The target was a velvet domain-containing protein from Sordariaceae, possibly a single domain of it; velvet proteins are fungal regulators of development and secondary metabolism. Its sequence was: MSTSTSGGASFVVQPPEFILTEQNINILAVVRYGPLPPTLLPEDLHALLCLGNPDAKPLADRTVYPVQTGQGLAVTGVALPGEEDRHGAPYAFFLFHNAKFPKEGNYKVGISINEDKIDLTNLAQLWSREFTVGEVAGDMRRSPGEQRIIDKLKDAGVFGAN

The binder was a 76-residue minibinder, and the design that began the series was: DSEAFEFLLKMLKFFDDFGIEFDVDDDDDEEEVAKKAKETAEEKLEEEEKSGGGKFNDKIWIMLNFLLNFVKNMLQ

A model of the two together, with the target as the first chain:
């Protein structure tokens, strides 16, 4: 029904509800921020990811964290063709990919969207739906709307960027 | 790499305005800065838990959590 939304940010792709321990998750989440005013460029925005408990608070066990590979630690925003608001203003999209979770548990991921210029300015913070890391495999199928966004991110070259 | 390290330094500067000091030297390399930032962030979050919360506003608490996760990923 409702997506998790905060300060103009929302999840376009939520984390899978069930993740196998140590499973490499090619697409963990996609977040959208905007629409962007004319003074704000997607490339000036960076998003951070953290792990939290289902109450969106720090984990009691601070040795638990997602392992990300092949991706920068601060994800740069990108505009996607055809994904503007009704007035033509773009959105910034942030892809979190190549993650795995070494420890069983129930988690959320938190996302912080920041303007990265001379100084860092926090623009929005939001939390994903709860997901379970364990011995149950999740359904990784995407809706047509989600797949459209994923395909555009692939065309923009953000997968395997390095 | 250098972009990640620049971003880390900007995060540490963000906290400076809130009286959270990271004991890093100009001579420290990326790994050393990340380790010190991790230790400081863990210490501050632990202090917040022991005091029963309310010492930091929500923005600071959440940003400390992001910093901690960021540096853990740098260090693996």

The site on the target combined β-strands with neighbouring loops. Leu48, Leu49, Cys50, Gly110, Ile111 and Ser112 formed a largely nonpolar strand surface. Asn122, Gln125 and Trp127 lay on strands too, while the loops supplied Pro58, Arg62, Tyr65, Pro66, Leu73 and the acidic pair Asp116 and Asp119. In the starting design, the binder's helix 1 placed Phe7 on His46, Leu48, Ala74, Asp116 and Leu120, and its Lys10 and Lys13 paired with the two aspartates. Helix 3 supplied most of the rest, with Phe66 over the strand surface. Structures and effects on binding alike were computed; none was measured in an experiment.

The first mutant carried p.Lys10Met, in helix 1. The binder bearing it was predicted to engage the target less tightly than the best design so far, which was still the starting one. Lys10 had made a salt bridge with the target's Asp116 and a hydrogen bond to the backbone of Lys117. The mutant's own pose was too uncertain to read, but methionine has no charge to offer an aspartate, which probably explains the loss.

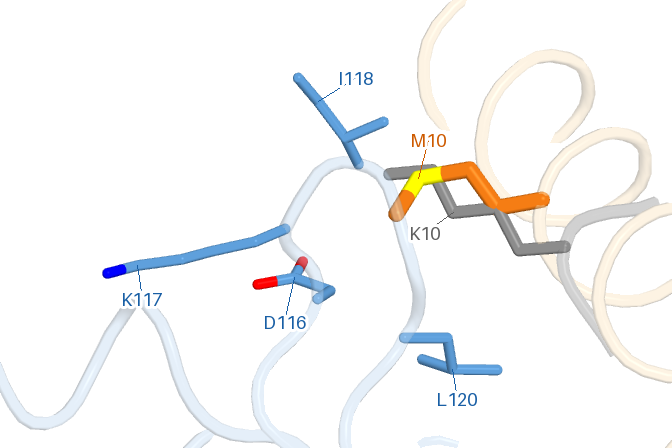
Close-up of p.Lys10Met near target residues Asp116, Lys117, Ile118 and Leu120, with the old side chain in gray, the new one in orange and the target in blue. Each close-up shows one of several predicted models, with close polar atoms joined by dashes; only those that persist from model to model count as bonds in the text.

The next mutant, p.Met63Ser, changed helix 3 of that same starting design. Binding was predicted to worsen. Met63 had only grazed the target's Ser112, Asn114, Leu120, Asn122 and Gln125, and no reliable contacts could be assigned to the serine. The likely cost was nonpolar surface, since serine is both smaller and more polar.

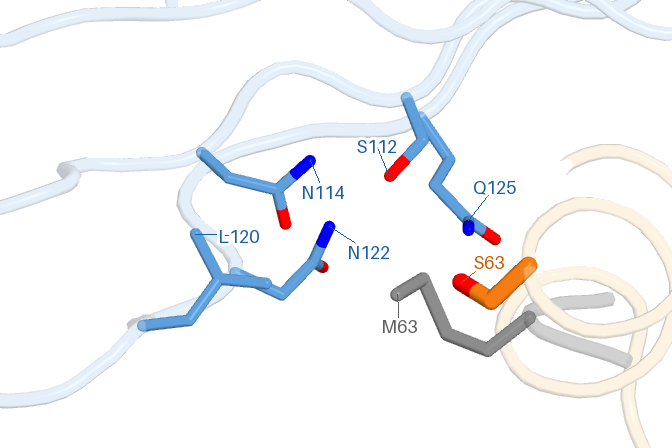
Close-up of p.Met63Ser beside target residues Ser112, Asn114, Leu120, Asn122 and Gln125.

Then came p.Phe7Gln/p.Asn69Val, one replacement in helix 1 and one in helix 3. Carrying both, the complex was predicted to be less stable than the best design so far. Phe7 had covered His46, Leu48, Ala74, Asp116 and Leu120 of the target, and Asn69 had hydrogen-bonded to the backbone of Leu49. Valine's side chain cannot form such a bond, and glutamine is a polar stand-in for an aromatic ring; either change could have contributed, and the pair was not separated.

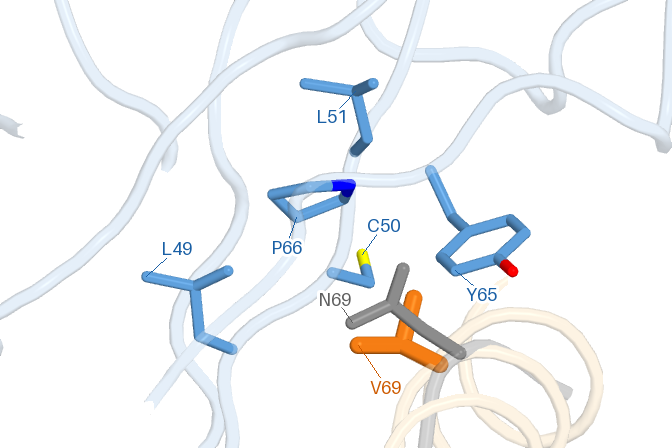
Close-up of p.Asn69Val, laid onto the earlier design's pose, with target residues Leu49, Cys50, Leu51, Tyr65 and Pro66.

Four replacements followed together: p.Lys10Ala/p.Glu46Trp/p.Phe66Leu/p.Phe70Tyr. Relative to the best design so far, they were predicted to be detrimental to binding the target. Lys10 again lost its charge opposite Asp116, a plausible part of the cost. Phe66 had covered the strand surface from Leu48 to Cys50 and from Gly110 to Ser112, Phe70 had rested on Leu73, and Glu46 had no steady partner. The new contacts were unclear, so the shares cannot be divided.

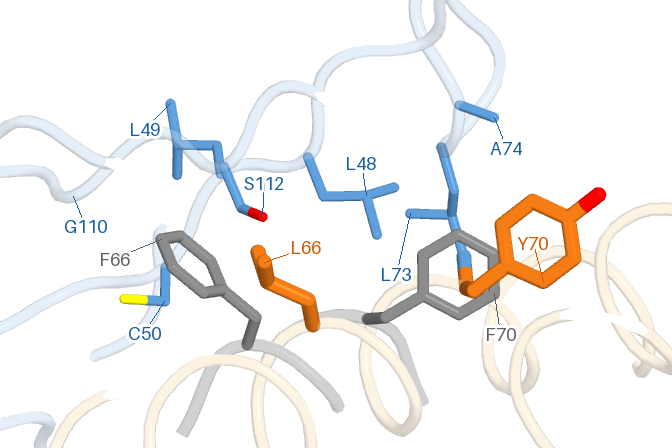
Close-up of p.Phe66Leu and p.Phe70Tyr around target residues Leu48, Leu49, Cys50, Leu73, Ala74, Gly110 and Ser112.

Variant p.Phe7Gln/p.Phe14Tyr, both replacements in helix 1, was predicted to show a loss in affinity. Phe7 had its broad patch on the target, whereas Phe14 had only brushed Leu120. Glutamine's polarity suits that mostly nonpolar patch poorly, a probable reason for the result, although tyrosine at 14 was not tested apart from it.

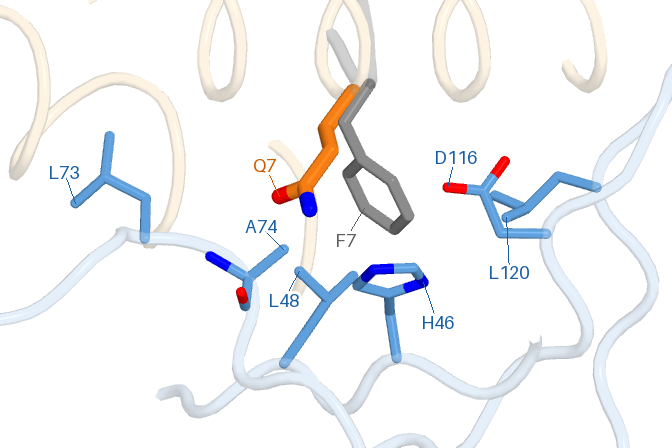
Close-up of p.Phe7Gln, laid onto the earlier design's pose, with target residues His46, Leu48, Leu73, Ala74, Asp116 and Leu120.

The mutant p.Lys10Glu/p.Glu42Gln/p.Asn65Lys/p.Phe66Ile still built on the starting design. It was predicted to engage the target less tightly than the best design so far. Glutamate at 10 would face the target's Asp116 with like charge, probably a penalty. Asn65 had touched Pro58, Phe66 had covered the strands, and Glu42 had no steady contact. This group therefore could not show whether isoleucine at 66 was itself harmful.

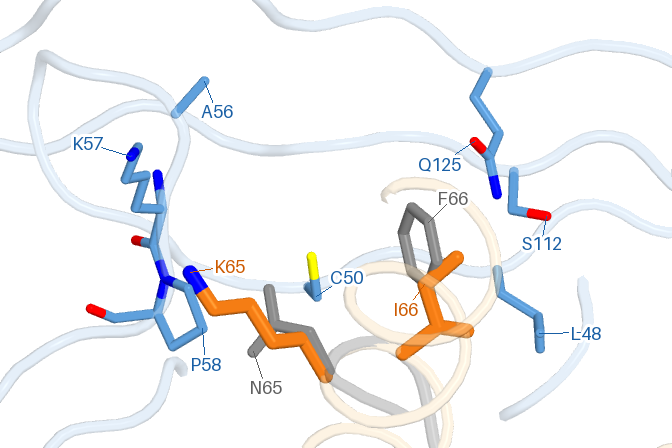
Close-up of p.Phe66Ile and p.Asn65Lys, laid onto the earlier design's pose, near target residues Leu48, Cys50, Ala56, Lys57, Pro58, Ser112 and Gln125.

With p.Phe7Tyr/p.Lys13Glu/p.Leu45Arg/p.Phe66His, binding was predicted to worsen. Lys13 had formed a salt bridge with the target's Asp119, and glutamate reversed that charge, a likely contributor. Phe7 and Phe66 also gave up purely nonpolar rings for more polar ones, while Leu45 had no steady target contact to lose. With no trustworthy new pose, the individual effects stayed tangled.

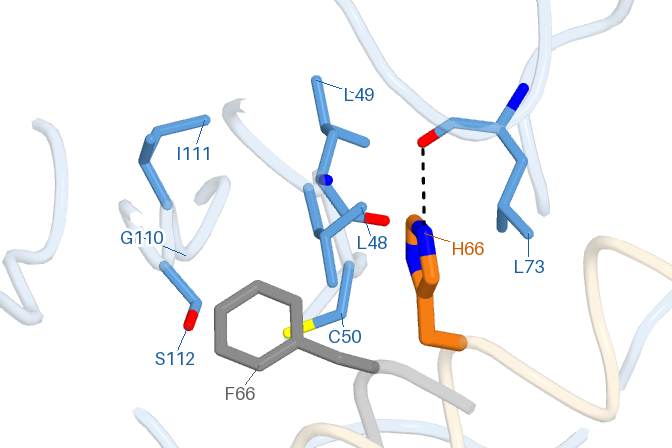
Close-up of p.Phe66His among target residues Leu48, Leu49, Cys50, Leu73, Gly110, Ile111 and Ser112.

Position 63 returned alone as p.Met63Tyr. The complex carrying it was predicted to be less stable than the best design so far, unchanged since the start. Methionine had made only light contact with Ser112, Asn114, Leu120, Asn122 and Gln125 of the target. Tyrosine is bulkier and carries a hydroxyl, so it may have been hard to accommodate there, though its modelled contacts were not dependable enough to confirm this.

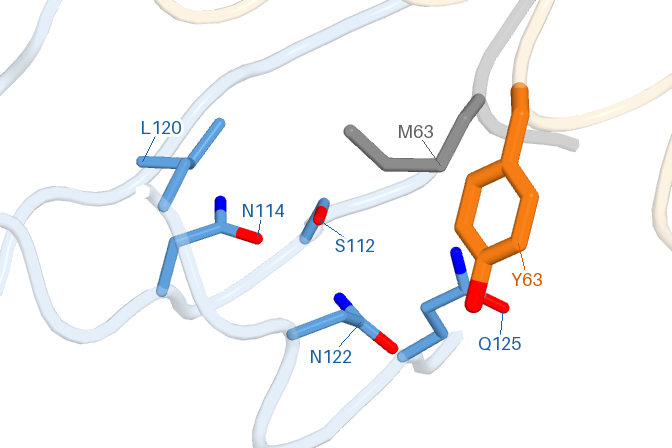
Close-up of p.Met63Tyr, laid onto the earlier design's pose, beside target residues Ser112, Asn114, Leu120, Asn122 and Gln125.

The single replacement p.Ile62Leu sat one position earlier in helix 3. Relative to the best design so far, it was predicted to be strongly beneficial for binding the target, and it was carried forward. Ile62 had touched Gln125 alone; Leu62 reached Pro58, Gln125 and Trp127. Leucine and isoleucine are equal in size and similarly nonpolar, so the gain probably came from the different side-chain shape. Elsewhere, Leu45 now met Arg62, Lys59 met Gln125, and Lys10 exchanged its bond to the backbone of Lys117 for one to that of Asp116.

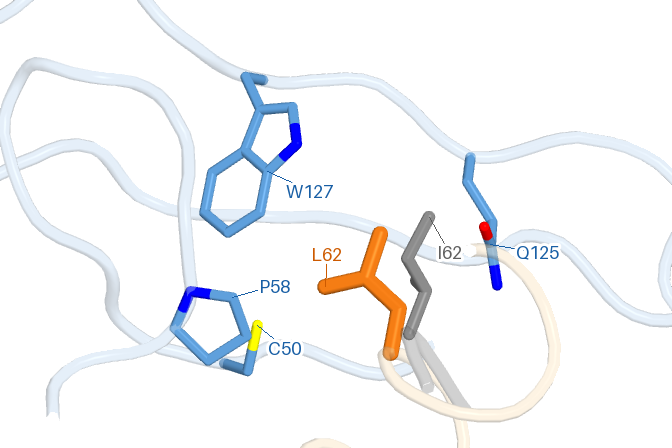
Close-up of p.Ile62Leu with target residues Cys50, Pro58, Gln125 and Trp127.

On this Leu62 design, variant p.Phe70Tyr was predicted to show a loss in affinity. Both side chains lay against the target's Leu48 and Leu73, and the mutant even gained a Lys10 bond to the backbone of Lys117 and a Met11 contact with Leu120. The contact list therefore does not explain the loss. Tyrosine's added hydroxyl beside two leucines is one possible cause.

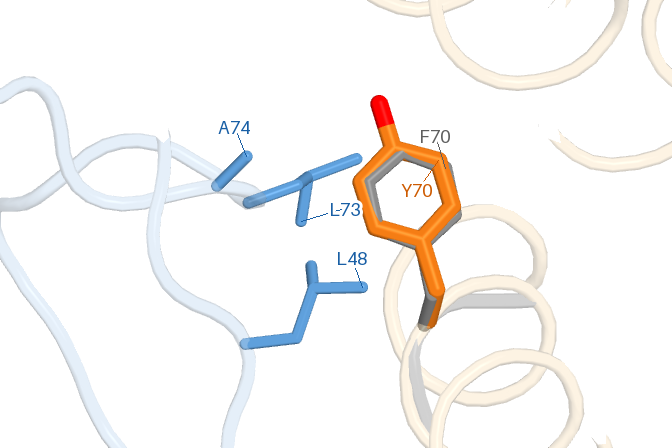
Close-up of p.Phe70Tyr against target residues Leu48, Leu73 and Ala74.

Next came p.Lys13Leu/p.Leu45Ala/p.Glu49Gly/p.Phe66Tyr. This binder was predicted to engage the target far less tightly than the best design so far. Lys13 had paired with Asp119 and Glu49 with Arg62, while Leu45 had also rested on Arg62. Two salt bridges lost their charged binder partners, which likely weighed heavily, but Phe66 changed as well and the new pose was unclear.

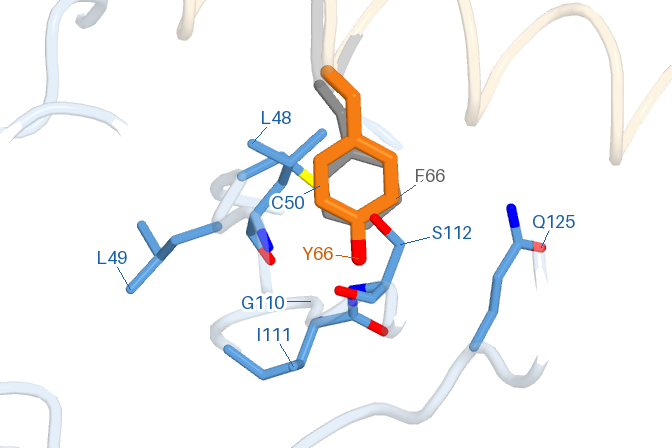
Close-up of p.Phe66Tyr, laid onto the earlier design's pose, with target residues Leu48, Leu49, Cys50, Gly110, Ile111, Ser112 and Gln125.

With p.Lys13Ala/p.Met63Gly/p.Phe70Met/p.Met74Val, binding was predicted to worsen greatly. Ala13 and Gly63 had no steady target contact, whereas Met70 still touched Leu48 and Leu73, and Val74 still touched Leu73. Alanine could not replace the charge facing Asp119, a probable part of the loss. Lys10's salt bridge with Asp116 also disappeared, along with Phe14's contact with Leu120.

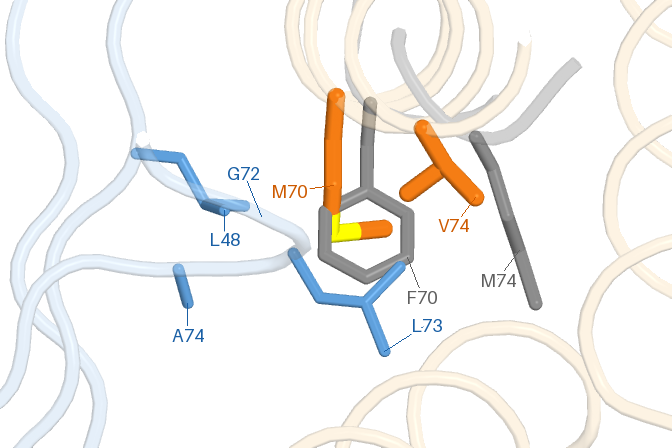
Close-up of p.Phe70Met and p.Met74Val near target residues Leu48, Gly72, Leu73 and Ala74.

The replacement p.Phe66Ile was now tried alone, beside Leu62. The complex carrying it was predicted to be more stable than the best design so far, and it took that place. Ile66 kept Leu48, Leu49, Cys50 and Ser112 but released Gly110 and Ile111. Leu62 then gained contact with Cys50 and Gly110, so the smaller side chain may have made room for its neighbour.

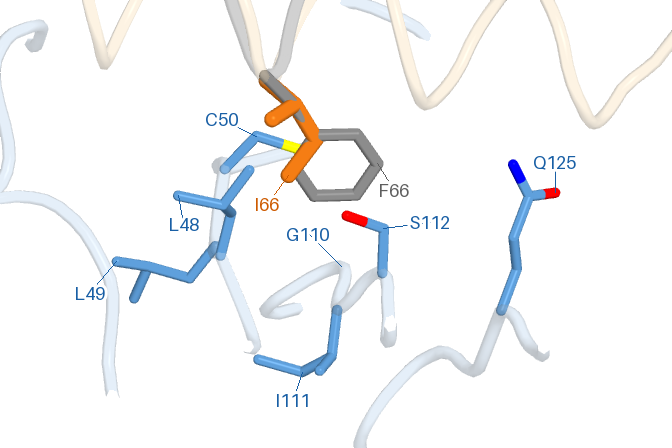
Close-up of p.Phe66Ile with target residues Leu48, Leu49, Cys50, Gly110, Ile111, Ser112 and Gln125.

The mutant p.Phe14Tyr/p.Lys35Glu/p.Leu62Phe/p.Asn69Thr joined four replacements. Relative to the best design so far, they were predicted to be beneficial for binding the target, and all four were kept. Phe62 added Ile111 and Ser112 to Leu62's contacts, consistent with its larger nonpolar surface. Tyr14 added Asn122 to Leu120. Thr69 gave up Asn69's hydrogen bonds to the backbones of Leu49 and Val67 but touched Cys50 and Pro66, and Asn73 gained bonds to the backbones of Pro66 and Gln68. Position 35 touched nothing steadily. No one replacement can claim the gain.

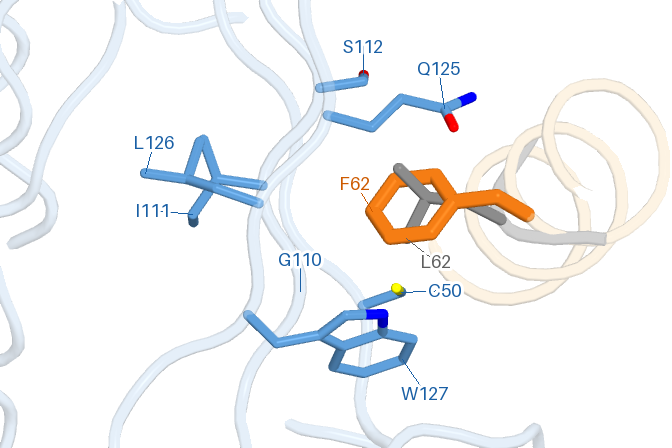
Close-up of p.Leu62Phe among target residues Cys50, Gly110, Ile111, Ser112, Gln125, Leu126 and Trp127.

Variant p.Met11Lys/p.Leu45Tyr was predicted to show a large loss in affinity. Lys11 touched Leu48 and Leu120, where Met11 had touched Leu48; Tyr45 moved from Arg62 to Pro58. Phe7 lost Leu48, and Lys10 lost its bond to the backbone of Asp116. A charged lysine against leucines is a likely drawback, although Tyr45 may share the blame.

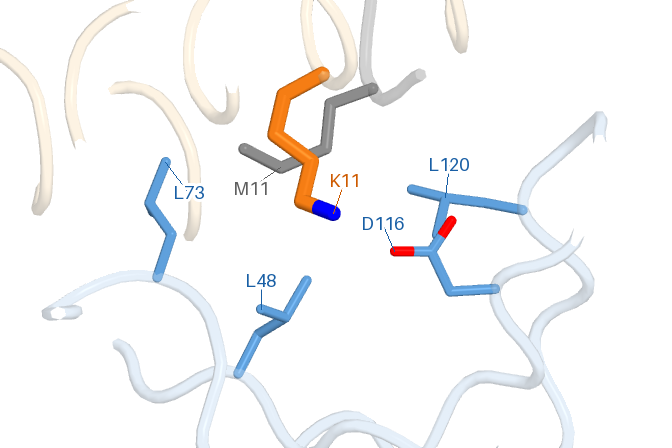
Close-up of p.Met11Lys near target residues Leu48, Leu73, Asp116 and Leu120.

Two helix 3 positions changed in p.Phe62Trp/p.Lys72Met. This binder was predicted to engage the target far less tightly than the best design so far. Trp62 gained Leu126 but lost Cys50, Ile111 and Ser112, perhaps because its larger ring system fitted less well. Met72 kept Tyr65 but lost Lys72's hydrogen bond to the backbone of Arg62. The two effects were not isolated.

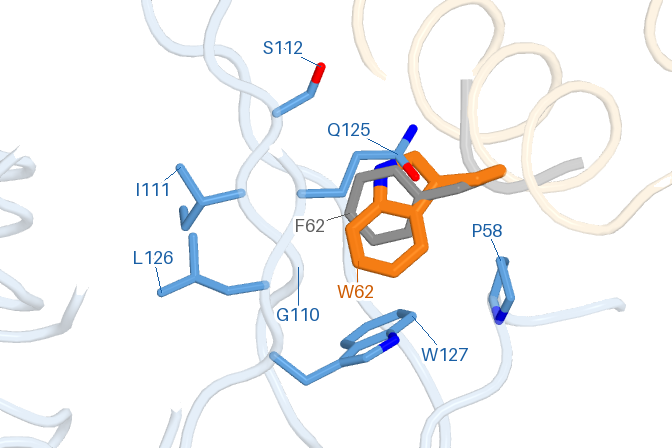
Close-up of p.Phe62Trp with target residues Pro58, Gly110, Ile111, Ser112, Gln125, Leu126 and Trp127.

With p.Phe7Ser/p.Glu49Arg/p.Lys59Tyr/p.Phe62Lys, binding was predicted to worsen greatly. Phe7 and Phe62 had both held broad nonpolar contacts, Glu49 had paired with Arg62, and Lys59 had met Asn122 and Gln125. Replacing two large aromatics with a small polar residue and a charged one probably removed much of the nonpolar attraction. The mutant's pose was too doubtful to apportion the damage.

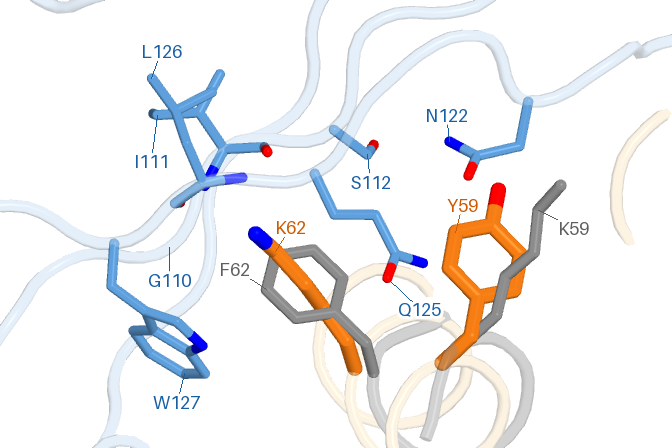
Close-up of p.Lys59Tyr and p.Phe62Lys, laid onto the earlier design's pose, with target residues Gly110, Ile111, Ser112, Asn122, Gln125, Leu126 and Trp127.

The mutant p.Lys59Glu/p.Trp61Tyr altered the start of helix 3's contact surface. Its complex was predicted to be more stable than the best design so far, and both replacements were retained. Glu59 still touched Asn122 but lost Lys59's contacts with Gln125, while Tyr61 met Pro58, where Trp61 had lacked a steady contact. That new aromatic contact may have helped, but the contacts do not clearly account for the gain or divide it between the two.

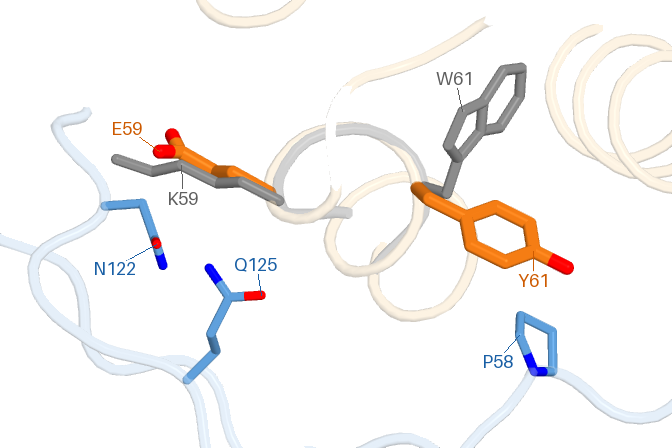
Close-up of p.Lys59Glu and p.Trp61Tyr near target residues Pro58, Asn122 and Gln125.

That last mutant was the overall best, predicted to bind far better than the starting design. It carried p.Phe14Tyr, p.Lys35Glu, p.Lys59Glu, p.Trp61Tyr, p.Ile62Phe, p.Phe66Ile and p.Asn69Thr, and its sequence was: DSEAFEFLLKMLKYFDDFGIEFDVDDDDDEEEVAEKAKETAEEKLEEEEKSGGGKFNDEIYFMLNILLTFVKNMLQ

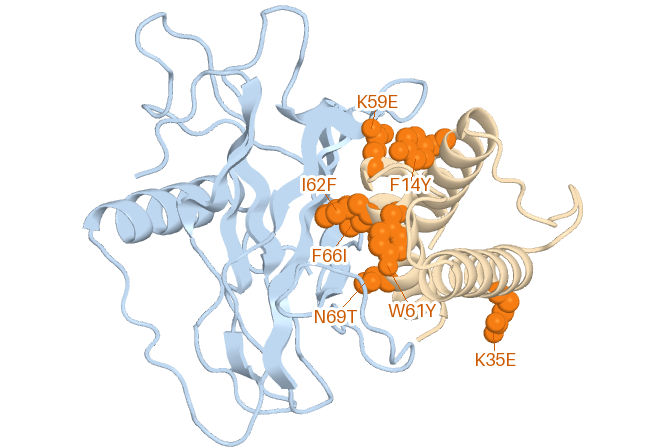
The whole final complex, with the target in pale blue, the binder in pale orange and the side chains that differ from the start as orange spheres.

For this target, the predictions favored a nonpolar centre framed by matched charges. At binder position 62, leucine was clearly better than isoleucine, and phenylalanine came with a further gain in company; tryptophan and lysine appeared only in losing groups. Position 66 favored isoleucine once Leu62 was present. Its earlier failure came in a group that also reversed Lys10's charge, so the two results need not conflict. Around Leu48 and Leu73, Phe70 was preferred to tyrosine, and Phe7 looked worth keeping, though its replacements were never tested alone.

At the acidic edge, the predictions favored lysine at 10, facing Asp116, and at 13, facing Asp119. The evidence is firmer for Lys10, since one of its replacements was tested singly. Glu49 opposite Arg62 and Lys72 at the Arg62 backbone also seem worth keeping, with the same caution about combined changes. Met63 outperformed both serine and tyrosine despite its light contacts. Thr69, Glu59 and Tyr61 belonged to improving groups, so their separate value remains open. The changes to avoid first are losing or reversing the charges that face the aspartates, and putting charged or strongly polar side chains against the nonpolar strand surface.